A lysine on one of the target's helices offers a binder two things at once: a long hydrocarbon stem to lean against and a positive charge at the tip. Beside it runs a β-strand with backbone groups available for pairing. The target is the hydrogenase maturation factor HypA from a Thermoplasmatota archaeon, and the binder is a nanobody. All structures here are modeled, so every binding effect is a prediction rather than a measurement.

Target sequence: MEAYRKETMHEYSVMRQLVSALLDELEEKGVNKAKEVRIEVGELSFLGNEQLKFAFRTLSKDTILEGAELKVINVESKVRCEECGYEGSVNYSDDPAFHYNVPVISCPECGSNPDIIKGKETKIVGVTAVEEDDET

Starting nanobody: QVQLQESGGGLVQAGGSLRLSCAGSGRTGPIRKMAWFRQAPGKEREFVSSIYIKDGILVYRDSVKGRFTIARDNAANAVYLQMNSLKPEDTAVYYCAAQLEGETDYYWGQGTQVTVSS

This is the structural model for those sequences.
């Protein structure tokens, strides 16, 4: 499989799992129409926002999610370095090369491998839905 | 059991805003859903908005979407209903309701009056 196809399938696979779980949950609750879905995406997941939005539009077709807006909330990283005691964020810019070469996460103070406290998660954090008004 | 207390109702001019609060106490299990209902004189109680606690799903009656916002304060164990751009048609007694995990019935508050004058 080509590297581009592999990368595109990653965002699609992540979004497929999120959409599937969301549709099951909305069906259980009897929700008929979603207007907005909000997800958190960790900075250290290196998922592309536009690729996620495209996957969402594709996967939402012919479902109660069709036409809903996907809001992506980027979650700041937090690491803890046992070697030097650094605790804080790490910032990896929007370098397109990270689609192909996910960087090794290292402590910004000393260069050691830190513990990642947050910034790798991808999850649904909210949905705004509507119910039809009563008939007259 | 679960006891719910609403506050924040009152008299307001059309186009105005009110913020309702619902505080819960005495719960015996995890809450699945918190909701607001309203009942105008001579009408049946109708759904306004709800929030599913675990997954953050917000549901609105279509006629209030964009004007009303439901929110939860996890630290305060409270649910709020921010009501903007109020209309005389919004005049009702507003009830807070809670549904526990595994239960189908609601626990109901006493209600708080909202009156919107033209």
């Amino acid at each position: 499989m080509e590297a581009y196809r592999k990368e595109t399938m990653h965002e699609y696979s992540v979004m497929r799992q999120l959409v599937s779980a969301l549709l099951d949950e909305l069906e259980e609750k009897g929700v008929n129409k979603a207007k907005e879905v909000r997800i958190e995406v960790g900075e250290l997941s290196f998922l592309g926002n536009e690729q996620l939005k495209f996957a969402f539009r594709t996967l939402s077709k012919d479902t109660i999610l069709e036409g809903a807006e996907l809001k992506v909330i980027n979650v700041e990283s937090k690491v803890r370095c046992e070697e030097c005691g650094y605790e804080g964020s790490v910032n990896y810019s929007d370098d397109p090369a990270f689609h192909y070469n996910v960087p090794v996460i290292s402590c910004p103070e000393c260069g050691s491998n830190p513990d990642i406290i947050k910034g790798k998660e991808t999850k649904i954090v909210g949905v705004t839905a509507v119910e039809e008004d009563d008939e007259t | 059991q679960v006891q719910l207390q609403e506050s924040g109702g009152g008299l307001v001019q059309a186009g105005g805003s009110l913020r309702l609060s619902c505080a819960g106490s005495g719960r015996t299990g995890p809450i699945r859903k918190m909701a607001w209902f309203r009942q105008a004189p001579g009408k049946e109680r109708e759904f306004v908005s709800s929030i599913y606690i675990k997954d953050g799903i917000l549901v609105y009656r279509d006629s209030v979407k964009g004007r009303f916002t439901i929110a939860r304060d996890n630290a305060a164990n409270a649910v709020y209903l921010q009501m903007n751009s109020l209309k005389p048609e919004d005049t009702a007694v507003y009830y807070c309701a809670a549904q526990l995990e595994g239960e189908t019935d609601y626990y109901w508050g006493q209600g708080t009056q909202v009156t919107v004058s033209s």

Residues are numbered sequentially along each chain, not by an antibody scheme, and the lysine is the target's K29. In the starting model, the binder's Y52, D55 and I57 gather around it, while the binder's L58, Y60 and D62 form backbone hydrogen bonds with the target's V127, A129 and E131. Each round makes one replacement in the current lead, initially this starting design.

What does L58Q, in the binder's CDR2, do to the design? It ranks far lower. L58 pairs with the target's V127 and A129 through its backbone, whereas the glutamine variant cannot be placed reliably on the target. Glutamine has the same backbone groups, so those bonds alone do not explain the loss. Leucine may help hold this segment in shape for pairing.

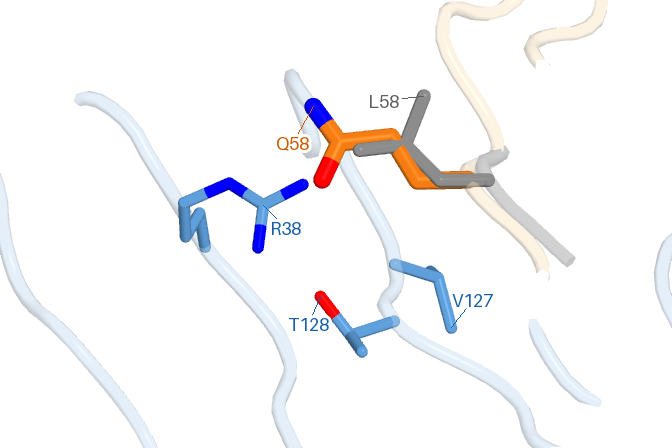
L58Q near the target's R38, V127 and T128, with the old side chain in gray, the new one in orange and target residues in blue. Dashes in these pictures mark polar contacts in a single prediction; the text goes by what most predictions agree on, which may be fewer bonds.

How does I57L, one position earlier, compare with the current lead? It scores below it. I57 nestles against the target's L26, K29 and V127, between helix and strand, and with leucine the model finds no dependable binding arrangement. The two side chains are isomers, which suggests that shape matters here: isoleucine branches at the β-carbon, a feature that suits extended backbone.

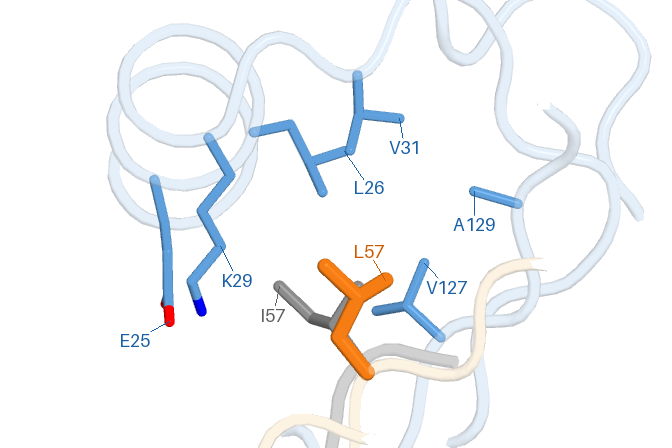
I57L beside the target's L26, K29 and V127.

What happens with I57Y? The ranking is about the same, and I57 stays. Tyrosine keeps isoleucine's three partners, reaches the target's L22 and E25, and hydrogen-bonds to E25. The binder's K65 also picks up the target's T128. There is evidently room for a ring, but the extra contacts bring no clear advantage.

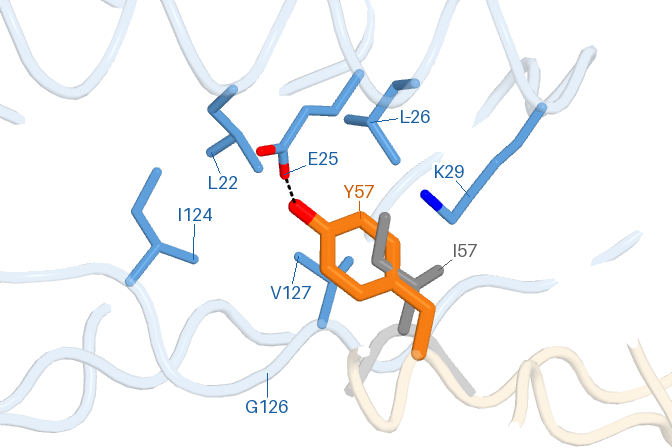
I57Y with the target's L22, E25, L26, K29 and V127.

And how does I57M fare? It is predicted to bind much more weakly. Isoleucine's fit against the target's L26, K29 and V127 gives way to an uncertain placement of the nanobody. Methionine is nonpolar but flexible, so hydrophobicity alone seems insufficient. Isoleucine and tyrosine both favor β-strands, which may be what sets them apart.

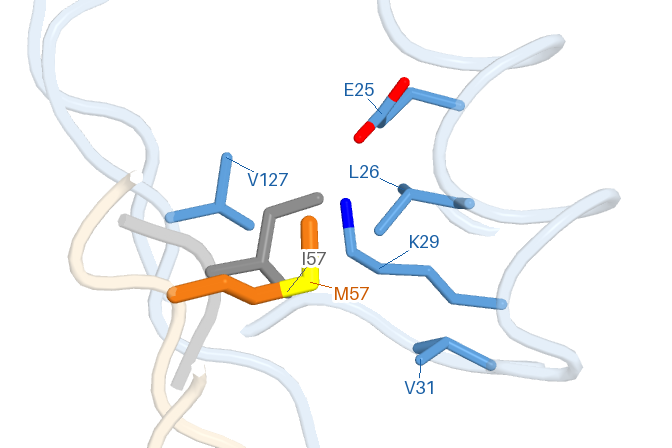
I57M next to the target's L26, K29 and V127.

Elsewhere in CDR2, what follows from Y52Q? The design ranks far lower. Y52 lies against the target's K29, and the glutamine variant has no trustworthy bound model. A flat ring can cover a lysine's hydrocarbon stem, and a slim polar side chain probably offers too little of that surface.

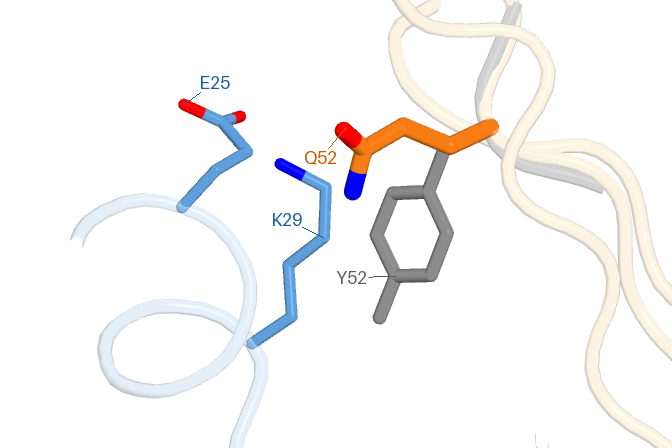
Y52Q overlaid on the earlier design's pose, with the target's E25 and K29.

What is the effect of Y52P? It is expected to reduce affinity sharply. The tyrosine that meets the target's K29 is gone, and no convincing complex emerges. Proline's small ring is not aromatic, and it also restricts the backbone and removes an amide hydrogen, so it may disturb CDR2 itself.

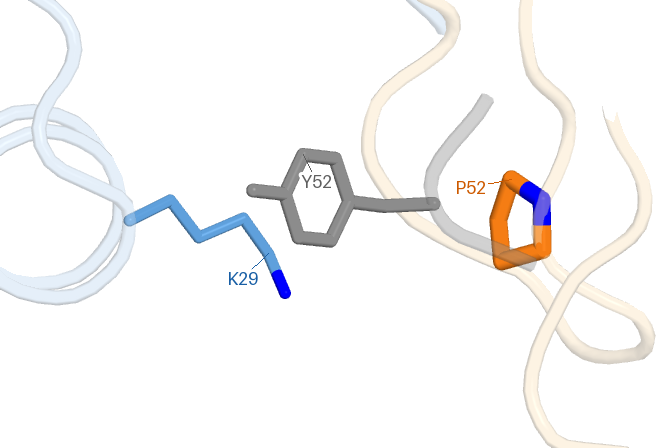
Y52P and the target's K29.

Where does the CDR2 replacement D55L leave the design? It scores far below the current lead. D55 forms a salt bridge with the target's K29 while sitting near the like charge of the target's E25. Leucine removes both the attraction and the repulsion, and the model no longer settles on a position for the binder. The salt bridge seems to outweigh the nearby clash of charges, though aspartate may also support the loop's turn.

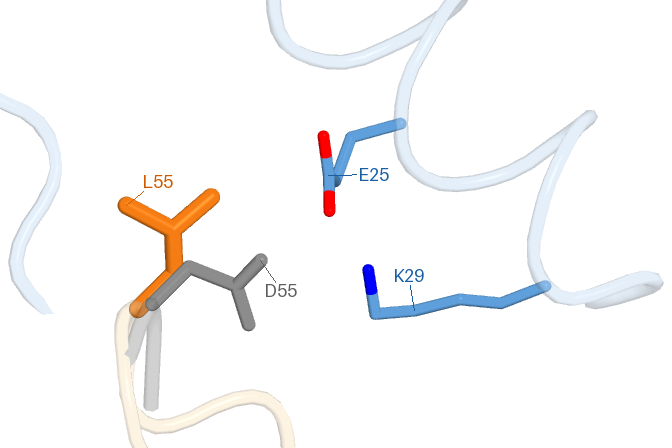
D55L laid onto the earlier design's pose, beside the target's E25 and K29.

How does Q99R, in CDR3, turn out? It ranks lower. Q99 makes no lasting contact with the target, yet with arginine the docking becomes uncertain. The contacts do not explain this result.

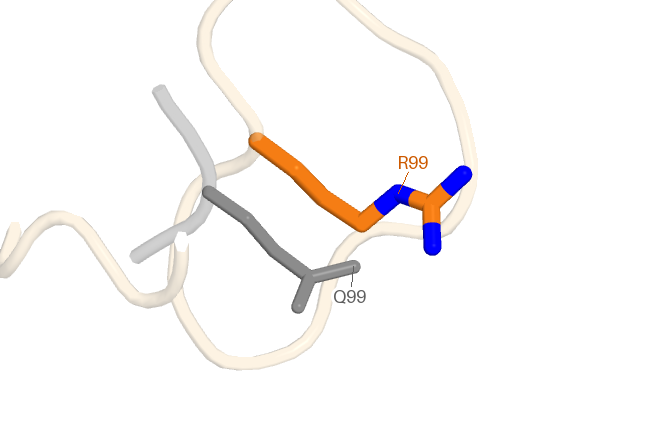
Q99R, with no target residue close enough to draw.

Back in CDR2, what does Y52L do? It is predicted to bind more weakly. In place of tyrosine's contact with the target's K29, there is no reliably modeled interface. The drop is smaller than with glutamine or proline, so a sizeable nonpolar side chain may stand in partly for the aromatic ring.

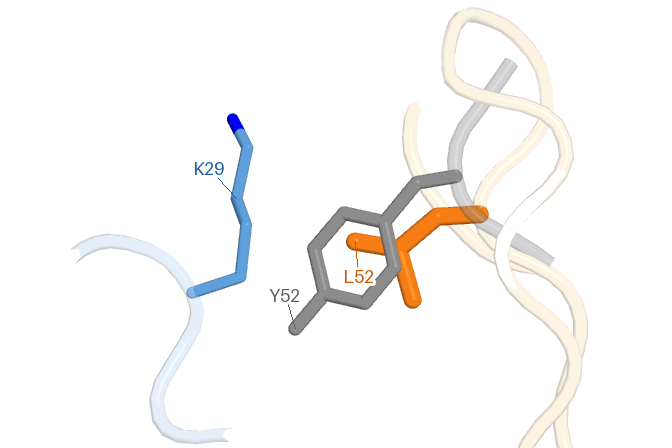
Y52L near the target's K29.

What about Y52F? It ranks higher and becomes the current lead. Phenylalanine rests against the target's K29 as tyrosine does, and the binder's V59 gains a contact with the target's V130. The hydroxyl appears dispensable, and losing it may let the ring and the neighboring strand settle more snugly.

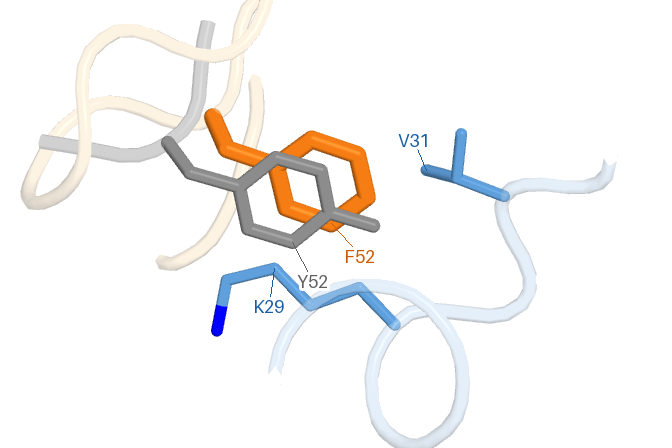
Y52F with the target's K29 and V31.

In CDR1, how does R32Y compare? It scores above the current lead and is carried forward alongside F52. R32 only grazes the target's E28 and K29, and tyrosine likewise just brushes K29. With so little contact either way, a plausible reason is that a positive charge beside the lysine has given way to a neutral ring.

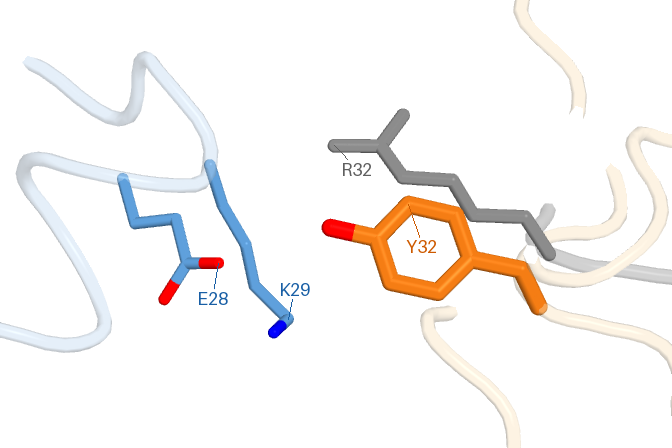
R32Y beside the target's E28 and K29.

On this background, what comes of F52Q? It is expected to reduce affinity greatly, so F52 stays. The ring against the target's K29 is lost, and the binder's placement becomes unreliable. This echoes Y52Q and shows that having tyrosine at binder position 32 does not make up for glutamine at 52.

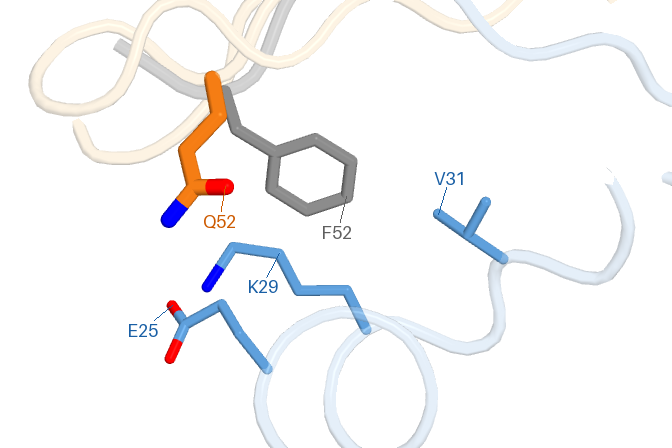
F52Q superposed on the earlier design's pose, with the target's E25, K29 and V31.

What does G56N, in CDR2, bring? It is expected to enhance affinity and joins F52 and Y32 in the current lead. G56 has a backbone hydrogen bond with the target's V127. Asparagine keeps it and adds a hydrogen bond to the backbone of the target's V125, probably securing the end of the paired segment. Asparagine also tolerates many of the turn conformations that glycine adopts.

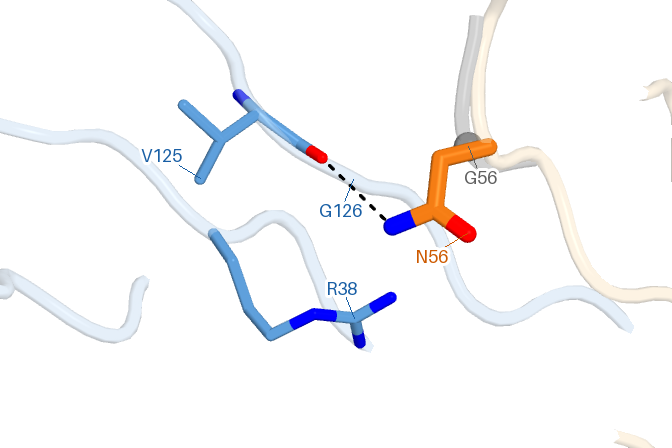
G56N near the target's R38, V125 and G126.

How does G29F, in the binder's CDR1, affect the ranking? It leaves it essentially unchanged and is not kept. Neither glycine nor phenylalanine touches the target consistently, so the added ring seems to have nothing to work on.

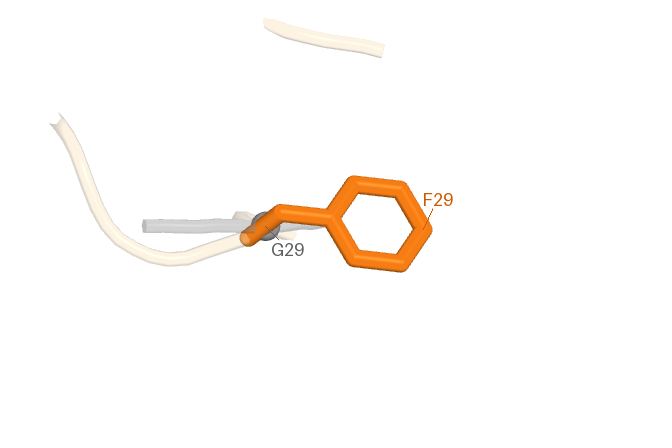
The binder's G29F, with no target residue within drawing range.

What results from K33Q, also in CDR1? The design scores below the current lead, which keeps K33. Neither lysine nor glutamine has a steady partner on the target, so direct contacts offer no explanation. The lysine might support the binder's own loops or complement the acidic target from a distance.

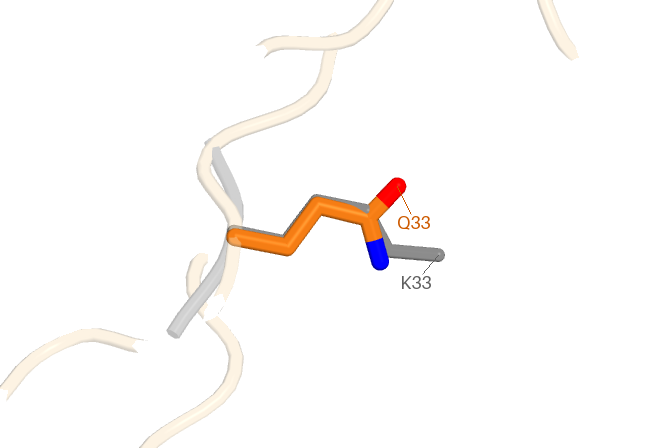
K33Q, with no target residue near enough to show.

Returning to CDR2, how does I57V perform? It ranks about level with the current lead, and isoleucine is retained. Valine touches the same target residues, L26, K29 and V127, despite being one carbon smaller. It shares isoleucine's β-branch, which fits the idea that this position suits strand-favoring side chains.

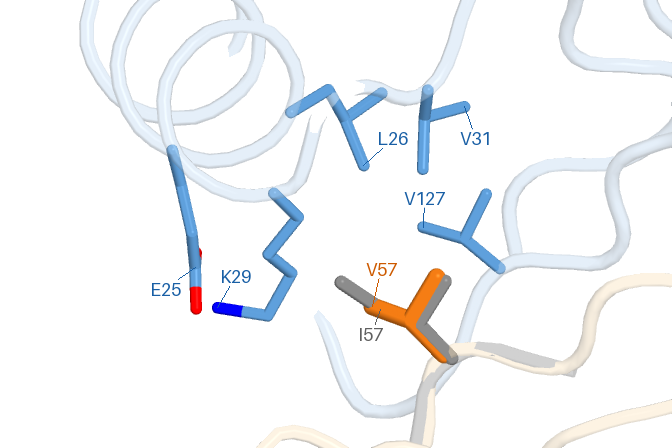
I57V among the target's L26, K29 and V127.

What does I57D do at the same position? It is predicted to bind far more weakly. Isoleucine's contacts with the target's L26, K29 and V127 are replaced by no credible docking at all. Although K29 could in principle pair with an acid, aspartate is a poor strand former and would put a charge on a largely nonpolar patch near the target's E25.

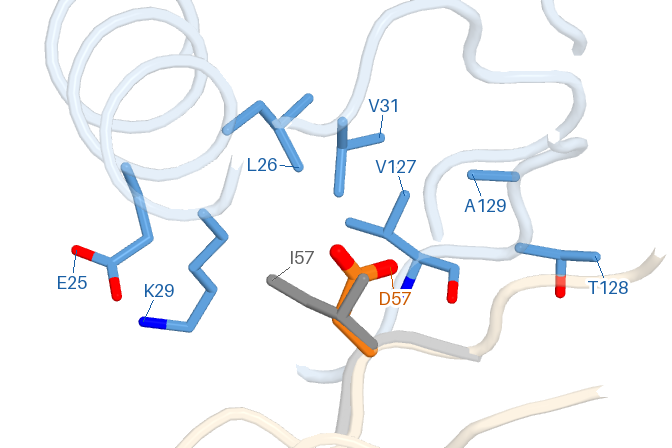
I57D laid onto the earlier design's pose, with the target's E25, L26, K29 and V127.

And what is the outcome of F52G? It ranks far lower and is not adopted. Glycine leaves no side chain to meet the target's K29, and the model loses confidence in the complex. It probably loosens the backbone as well. Of the residues tried here, only the two aromatics sustain a well-defined interface.

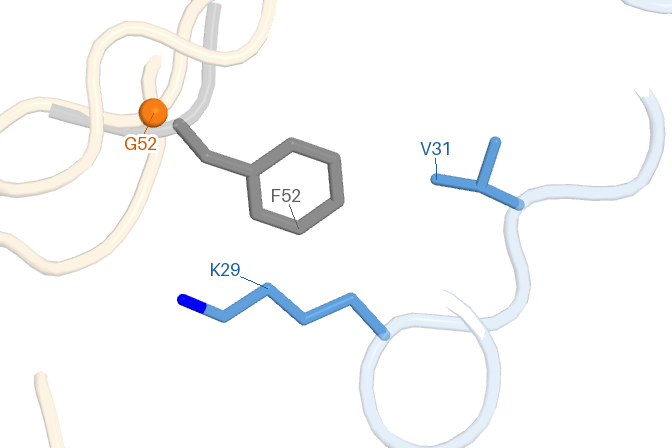
F52G beside the target's K29 and V31.

The best design overall is R32Y+Y52F+G56N. It ranks far higher than the starting nanobody, and its interface is predicted with confidence.

Final nanobody: QVQLQESGGGLVQAGGSLRLSCAGSGRTGPIYKMAWFRQAPGKEREFVSSIFIKDNILVYRDSVKGRFTIARDNAANAVYLQMNSLKPEDTAVYYCAAQLEGETDYYWGQGTQVTVSS

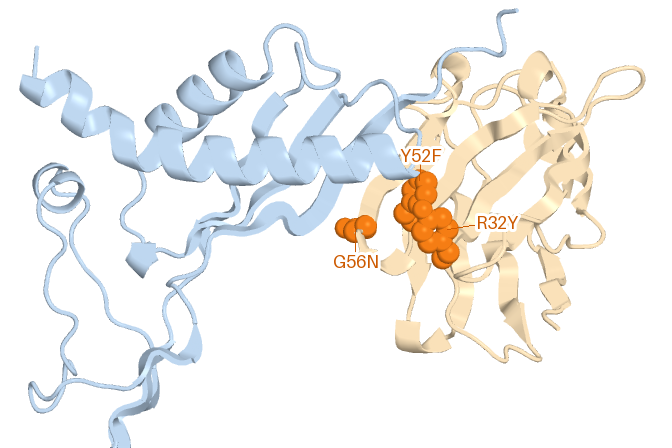
The whole final complex, with the target in pale blue, the binder in pale orange and the side chains that differ from the start as orange spheres.

The predictions favor a binder that pairs with the target's strand while surrounding K29. The binder's N56, L58, Y60 and D62 supply backbone hydrogen bonds to the target's V127, A129 and E131, and asparagine at 56 adds a bond to the backbone of V125. The binder's F47, V59 and K65 add packing along this stretch, though none of them is varied here.

Around the target's K29, the models favor an aromatic ring at binder position 52, with phenylalanine ahead of tyrosine, and aspartate at 55 for the salt bridge. They prefer tyrosine to arginine at 32, where the ring leans on the lysine in the final model. Position 57, facing the target's L26, K29 and V127, does about equally well with isoleucine, valine or tyrosine.

The predictions argue against glutamine, proline, leucine or glycine at 52, against leucine, methionine or aspartate at 57, and against D55L and L58Q. They also disfavor K33Q and Q99R, so a binder residue with no steady target contact is not necessarily free to change.